# Changing a minibinder against Escherichia coli YiaJ

The binder covered a surface of helices and loops on the IclR-ED domain of the transcriptional repressor YiaJ, where phenylalanines lay among charged side chains. The structures and binding effects described here were computed, so experiments might show something different.

Target sequence: IIHIAAPHLEALNIATGETINFSSREDDHAILIYKLEPTTGMLRTRAYIGQHMPLYCSAMGKIYMAFGHPDYVKSYWESHQHEIQPLTRNTITELPAMFDELAHIRESGAAMDREENELGVSCIAVPVFDIHGRVPYAVSISLSTSRLKQVGEKNLLKPLRETAQAISNELGF

Starting binder, 64 residues: MKYNSLKSEADGYSAFVFPFKNKKGEEVYIWNVYYKDKDGKMEFKNGKAPTEEEAYEKADEILS

In silico complex, binder last:
Amino acid sequence: IIHIAAPHLEALNIATGETINFSSREDDHAILIYKLEPTTGMLRTRAYIGQHMPLYCSAMGKIYMAFGHPDYVKSYWESHQHEIQPLTRNTITELPAMFDELAHIRESGAAMDREENELGVSCIAVPVFDIHGRVPYAVSISLSTSRLKQVGEKNLLKPLRETAQAISNELGF
Amino acid sequence: MKYNSLKSEADGYSAFVFPFKNKKGEEVYIWNVYYKDKDGKMEFKNGKAPTEEEAYEKADEILS
Repeated sequence: IIHIAAPHLEALNIATGETINFSSREDDHAILIYKLEPTTGMLRTRAYIGQHMPLYCSAMGKIYMAFGHPDYVKSYWESHQHEIQPLTRNTITELPAMFDELAHIRESGAAMDREENELGVSCIAVPVFDIHGRVPYAVSISLSTSRLKQVGEKNLLKPLRETAQAISNELGF
Repeated sequence: MKYNSLKSEADGYSAFVFPFKNKKGEEVYIWNVYYKDKDGKMEFKNGKAPTEEEAYEKADEILS
């Protein structure tokens, strides 16, 4: 998968100048499998290849919850209730609020991490579909919230969607 | 939209629909259905429809 996705992700990194992340879903975690550092953006994130990320507090994690088995989210909350922490004042820690968030993500096709994992950092993520319509991967852009305001969400979301669409096309979707 | 997964949990199935831009740049609607088969195994089906209404109709057909 990485050799298929990498050319598209590299083009996205050049076009936006921002940190690009590519993850796979593994059980109750998103695993970072490819990362490109910013070329013109100022923020370097601490995420590393091989890192297991909780689903509830990341843009890519919310993609996996939104486009996977709907009953899983309740099971995830029940199984991980003691691990779900308000990492910031924006972290979604309540299941009803997460269901509302996931419904919005399904409608828009994108997830936002609005300083939910770290204050001052925002992420935008979109799904990558396989030939069967499942979402085994996600792509995200990470940047400072202030830079996001300057650049504009639409200006990042457009090339991000195009990148994810190109990768999904190569997977047969 | 009646097929929010939360509304379907009691019936042992879940369905949802979302918009998607296909390879031609046209907006289509992806319908998604998780349901239990006769043996209790969770199954997944999806497809594309040209309108949101047709996507929900297709999901209804799968769940019938």

Each round began from the best design so far and was compared with it.

## Round 1: Ser5Tyr, Pro19Ile, Met42Val, Phe44Asn

The binder's Ser5 grazed target Arg106, while Pro19 rested on Glu107, Met42 on His69, and Phe44 on Gly133 and Arg134. The calculation strongly disfavored these changes, which were dropped. No reliable pose emerged, and no single change could be blamed.

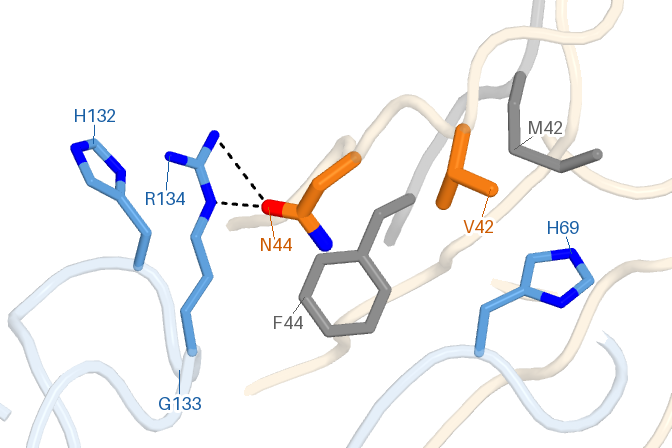
Phe44Asn and Met42Val near target His69, His132, Gly133 and Arg134, with old side chains gray, new ones orange and target residues blue. These views use one predicted model apiece and draw its polar contacts as dashes; the text follows the consensus of the predictions, so the two can differ.

## Round 2: Leu6Ile, Glu9Ala, Tyr34Phe

Leu6 touched target Phe99, Glu9 sat near the similarly charged Asp71, and Tyr34 covered Gly68, His69 and Pro70. The calculation was essentially indifferent, and the starting design stayed. Ile6 and Phe34 kept the same partners, while gains and losses elsewhere may have cancelled.

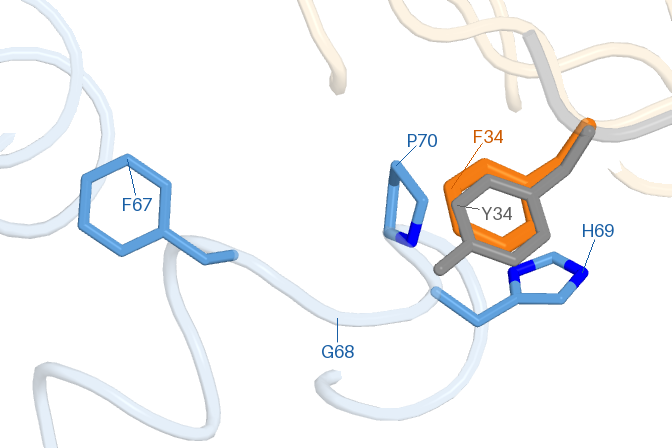
Tyr34Phe beside target Phe67, Gly68, His69 and Pro70.

## Round 3: Glu9Ala

This change alone removed the first helix's negative charge near target Asp71. It was disfavored and discarded. Relieving repulsion might have been expected to help, but the binder could not be placed reliably, leaving the result unexplained.

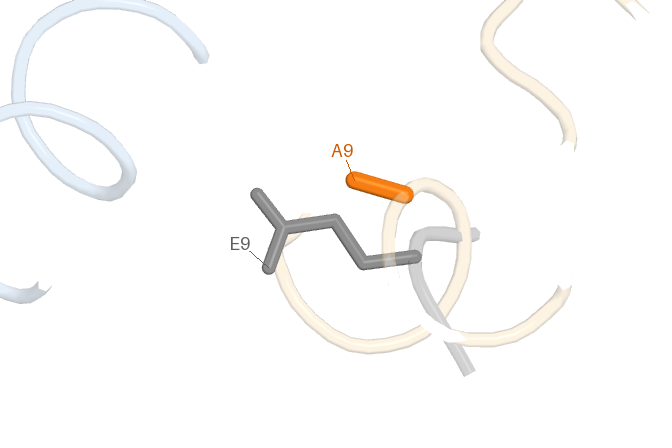
Glu9Ala, with the old binder overlaid on the new pose and no target residue near enough to draw.

## Round 4: Glu9His, Ile30Leu, Asn46Leu

Glu9 lay near target Asp71, Ile30 brushed Phe173, and Asn46 skimmed His132, Gly133 and Phe173. Strongly disfavored, the set was abandoned. There was no dependable pose from which to read a cause.

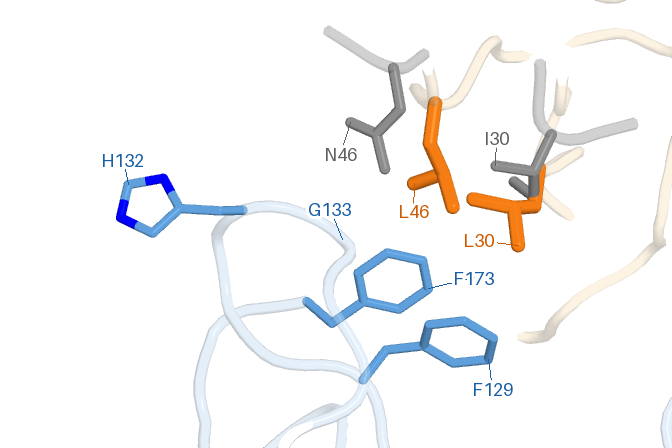
Asn46Leu and Ile30Leu near target Phe129, His132, Gly133 and Phe173.

## Round 5: Ile30Phe

Ile30, on the second strand, only just reached target Phe173. The calculation strongly favored phenylalanine, which was carried forward. The ring nestled against target Phe129, Gly133 and Phe173, probably filling an aromatic patch that the smaller isoleucine could not span.

The pose also shifted. Binder Glu9 gained a salt bridge to target Arg106 and replaced Leu6 against Phe99, while binder Phe16 took over from Phe20 against Phe129.

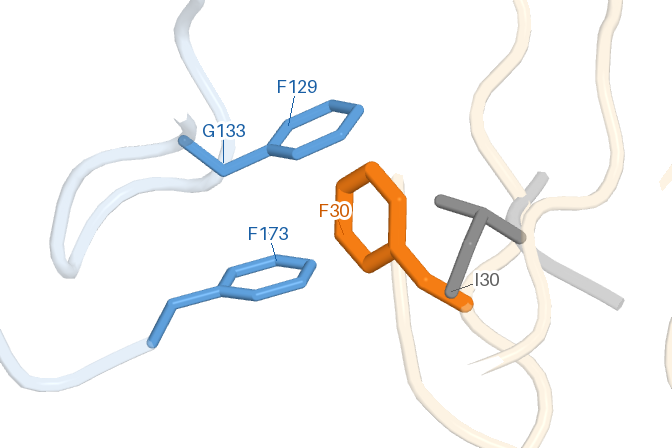
Ile30Phe with target Phe129, Gly133 and Phe173.

## Round 6: Phe18Tyr

On the first strand, Phe18 now lay against target Phe67, Gly109, Pro127 and Phe129. Tyrosine was favored and kept. Its partners were identical, so the contacts did not explain the gain, though a hydroxyl may suit the edge of this nonpolar patch.

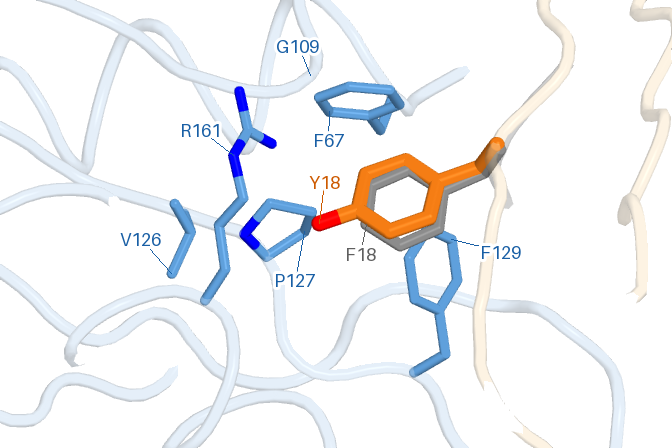
Phe18Tyr among target Phe67, Gly109, Pro127, Phe129 and Arg161.

## Round 7: Met42Lys

Met42, on the third strand, rested on target His69 and Asp71. The calculation slightly disfavored lysine, so methionine stayed. Lys42 kept both contacts without forming a salt bridge. Binder Lys36 now approached target Lys74, a possible source of repulsion.

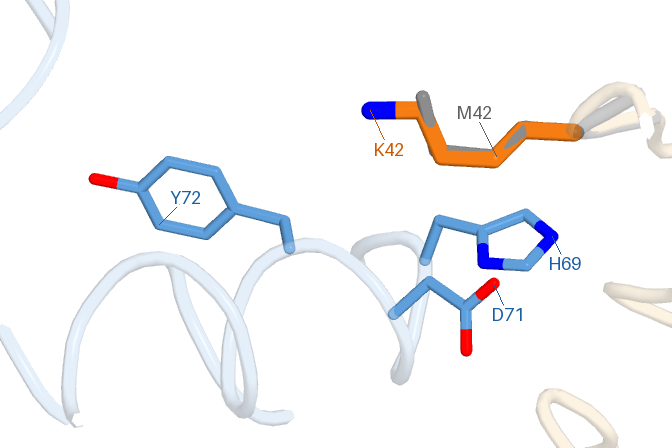
Met42Lys beside target His69, Asp71 and Tyr72.

## Round 8: Ser14Val

Ser14, on the first strand, touched target Pro70. Valine was disfavored and not retained. It reached target Arg106 as well, but binder Glu9 lost its packing there, Phe16 left Phe129, and Lys36 left Asp71. These losses may have outweighed new contacts near the binder's N-terminus.

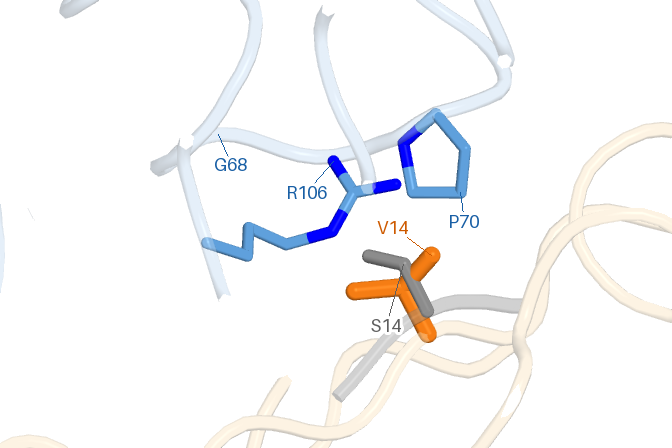
Ser14Val with target Gly68, Pro70 and Arg106.

## Round 9: Glu9Ala, Tyr13Glu, Ser14Val, Tyr34Phe

Glu9 formed its salt bridge with target Arg106, Tyr13 brushed Pro70, Ser14 rested on it, and Tyr34 hydrogen-bonded to the Phe67 backbone. The combination was strongly disfavored and set aside. Ala9 and Glu13 found no stable partners, and Phe34 lacked the hydrogen bond. Bonds from the binder's backbone to target Lys74 and His69 also vanished, suggesting that too many polar anchors went at once.

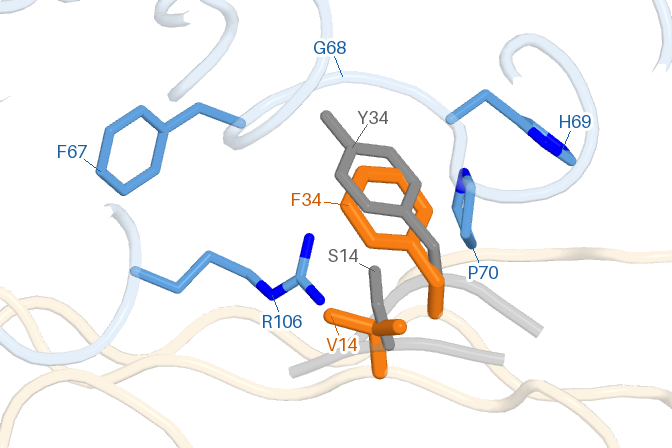
Tyr34Phe and Ser14Val near target Phe67 through Pro70 and Arg106.

## Round 10: Leu6Ala, Glu9Ala, Ser14Val, Met42Lys

Leu6 had no lasting contact. Glu9 touched target Pro70, Phe99 and Arg106, Ser14 met Pro70, and Met42 met His69 and Asp71. The calculation favored this set, and all four changes were kept, although three had been disfavored singly.

Ala6 settled on target Phe99 and Asp100, Ala9 on Phe99, and Val14 on Pro70 and Arg106. Binder Asn4 gained hydrogen bonds to Arg106 and the Ala103 backbone. Smaller side chains perhaps let the helix sit closer, but no one change could be credited.

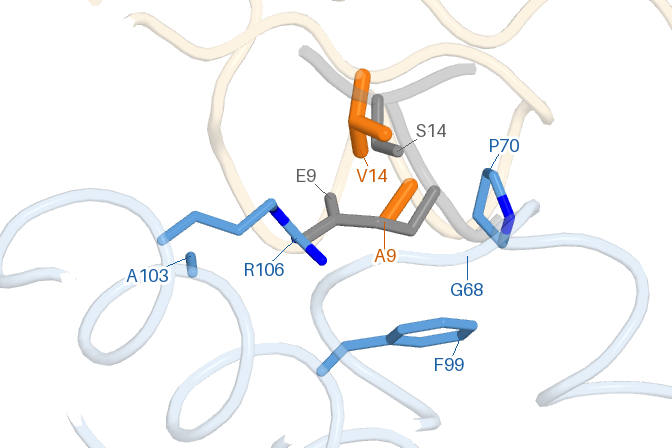
Glu9Ala and Ser14Val with target Pro70, Phe99, Ala103 and Arg106.

## Round 11: Ala10Glu

Ala10 touched target Phe99 and bonded through its backbone to Lys74. Neither favored nor disfavored, glutamate was not adopted. Both interactions persisted, apparently needing nothing from the longer side chain.

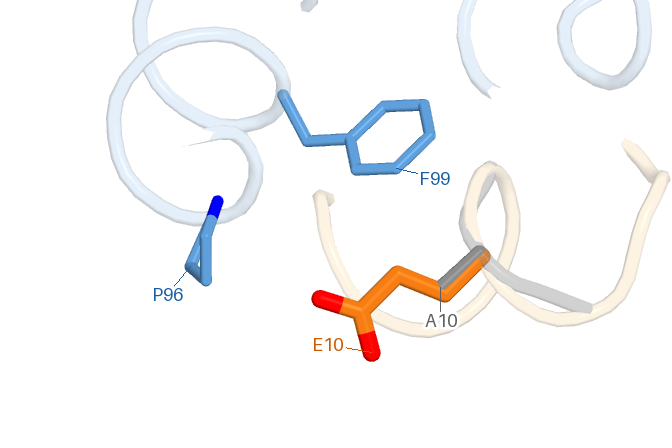
Ala10Glu beside target Pro96 and Phe99.

## Round 12: Ser5Asn, Phe20Gln, Tyr34Gln, Lys36Asn

Ser5 grazed target Ala103 and Arg106, Phe20 lay on Gln165 and Phe173, Tyr34 covered Phe67 through Pro70, and Lys36 paired with Asp71. The calculation showed no real preference, and the best design so far stood. Gln20 hydrogen-bonded to target Asn169, Gln34 to the Phe67 and His69 backbone, and Asn36 to Asp71. These bonds may have offset the lost salt bridge and backbone bonds elsewhere.

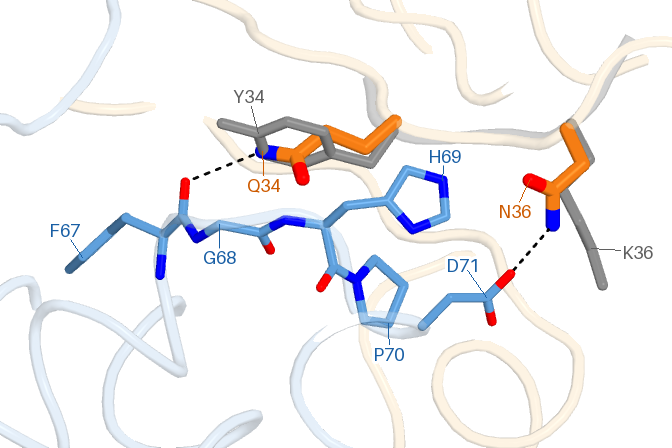
Tyr34Gln and Lys36Asn along target Phe67 through Asp71.

## Round 13: Ala6Ile, Tyr18Leu, Lys42Pro

Ala6 sat on target Phe99 and Asp100, Tyr18 on Phe67, Gly109, Pro127 and Phe129, and Lys42 on His69 and Asp71. The trio was disfavored and dropped. Pro42 kept its partners, but Ile6 held none, Leu18 lost Pro127 and Phe129, and binder Asn4 lost its hydrogen bonds. A bulkier helix face, the missing ring or proline in a strand could each have contributed.

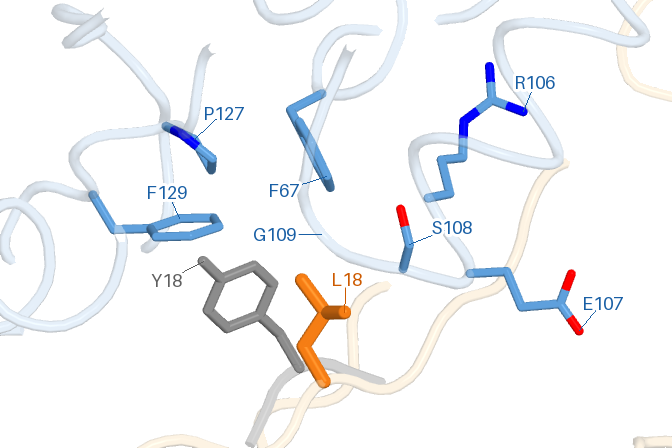
Tyr18Leu among target Phe67, Gly109, Pro127 and Phe129.

## Round 14: Phe16Met

Phe16 leaned on target Phe67 and Arg106. Methionine was slightly disfavored, so the ring remained. Met16 reached the same residues, but binder Tyr18 lost Phe67 and Gly109, suggesting that the rigid ring helped position its neighbor.

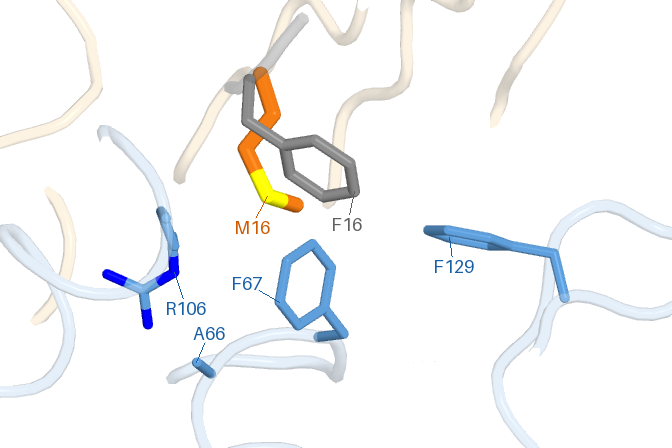
Phe16Met near target Ala66, Phe67, Arg106 and Phe129.

## Round 15: Asn4Tyr, Gly12Gln, Lys21His

Asn4 hydrogen-bonded to target Ala103 and Arg106, Gly12 skimmed His69 through Asp71, and the Lys21 backbone bonded to Gln165 and Asn169. The calculation strongly disfavored the set, and none of it was kept. His21 preserved the backbone bonds, but Tyr4 and Gln12 made only glancing contact, and binder Ala6 and Ala9 left Phe99. Losing Asn4 plausibly loosened the helix, although that change was not tested alone.

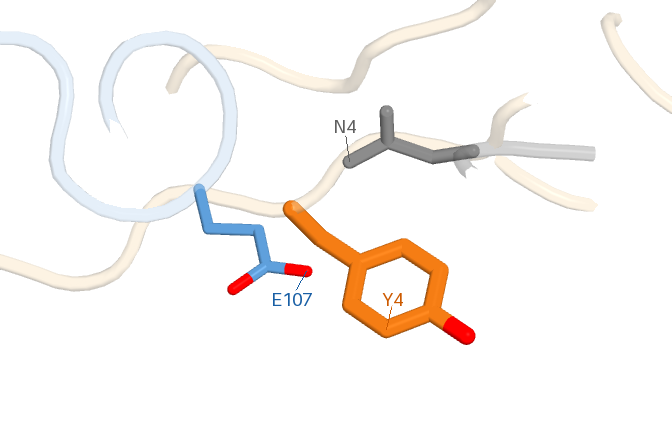
Asn4Tyr near target Glu107, with the old binder overlaid on the new pose.

## Round 16: Ala10Glu, Tyr34Phe, Phe44Glu

Ala10 contacted target Lys74 and Phe99, Tyr34 bonded to the Phe67 backbone, and Phe44 rested on Arg134. Slightly favored by the calculation, all three changes were kept. Glu10 retained its contacts, Phe34 covered Phe67 through Pro70 without the hydrogen bond, and Glu44 only brushed Gly133 and Arg134. The contacts did not explain the gain, though longer-range attraction to target Lys74 and Arg134 was possible.

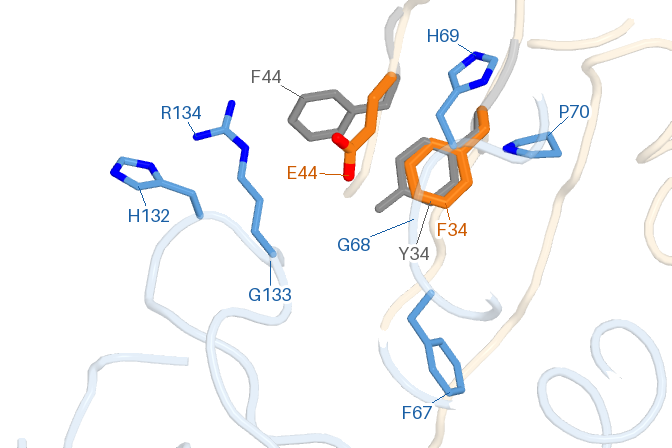
Tyr34Phe and Phe44Glu with target Phe67 through Pro70 and His132 through Arg134.

## The final design

Round 16 gave the best design overall, strongly favored over the start and with a confidently predicted interface. It carried Leu6Ala, Glu9Ala, Ala10Glu, Ser14Val, Phe18Tyr, Ile30Phe, Tyr34Phe, Met42Lys and Phe44Glu.

Final sequence: MKYNSAKSAEDGYVAFVYPFKNKKGEEVYFWNVFYKDKDGKKEEKNGKAPTEEEAYEKADEILS

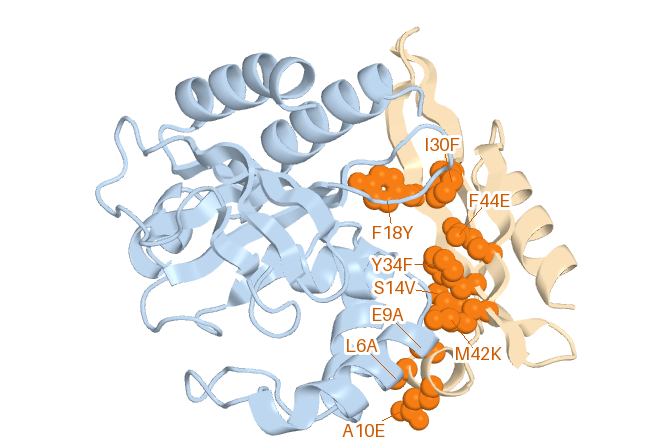
The final complex, with the target pale blue, the binder pale orange and side chains that differ from the start as orange spheres.

## What this target wanted from a binder

Above all, the predictions favored aromatic rings on the binder's strands facing target Phe67, Phe129 and Phe173. Phenylalanine at binder position 30 gave the largest gain, tyrosine beat phenylalanine at 18, and phenylalanine narrowly beat methionine at 16. Position 34 was more permissive, accepting phenylalanine or glutamine in some combinations.

Near target Phe99 and Arg106, the predictions favored small alanines at binder positions 6 and 9, together with valine at 14 and a hydrogen-bonding asparagine at 4. They argued against introducing Glu9Ala, Ser14Val or Met42Lys alone, and against the combinations that replaced Asn4 with a bulky ring or enlarged Ala6 while removing the ring at 18.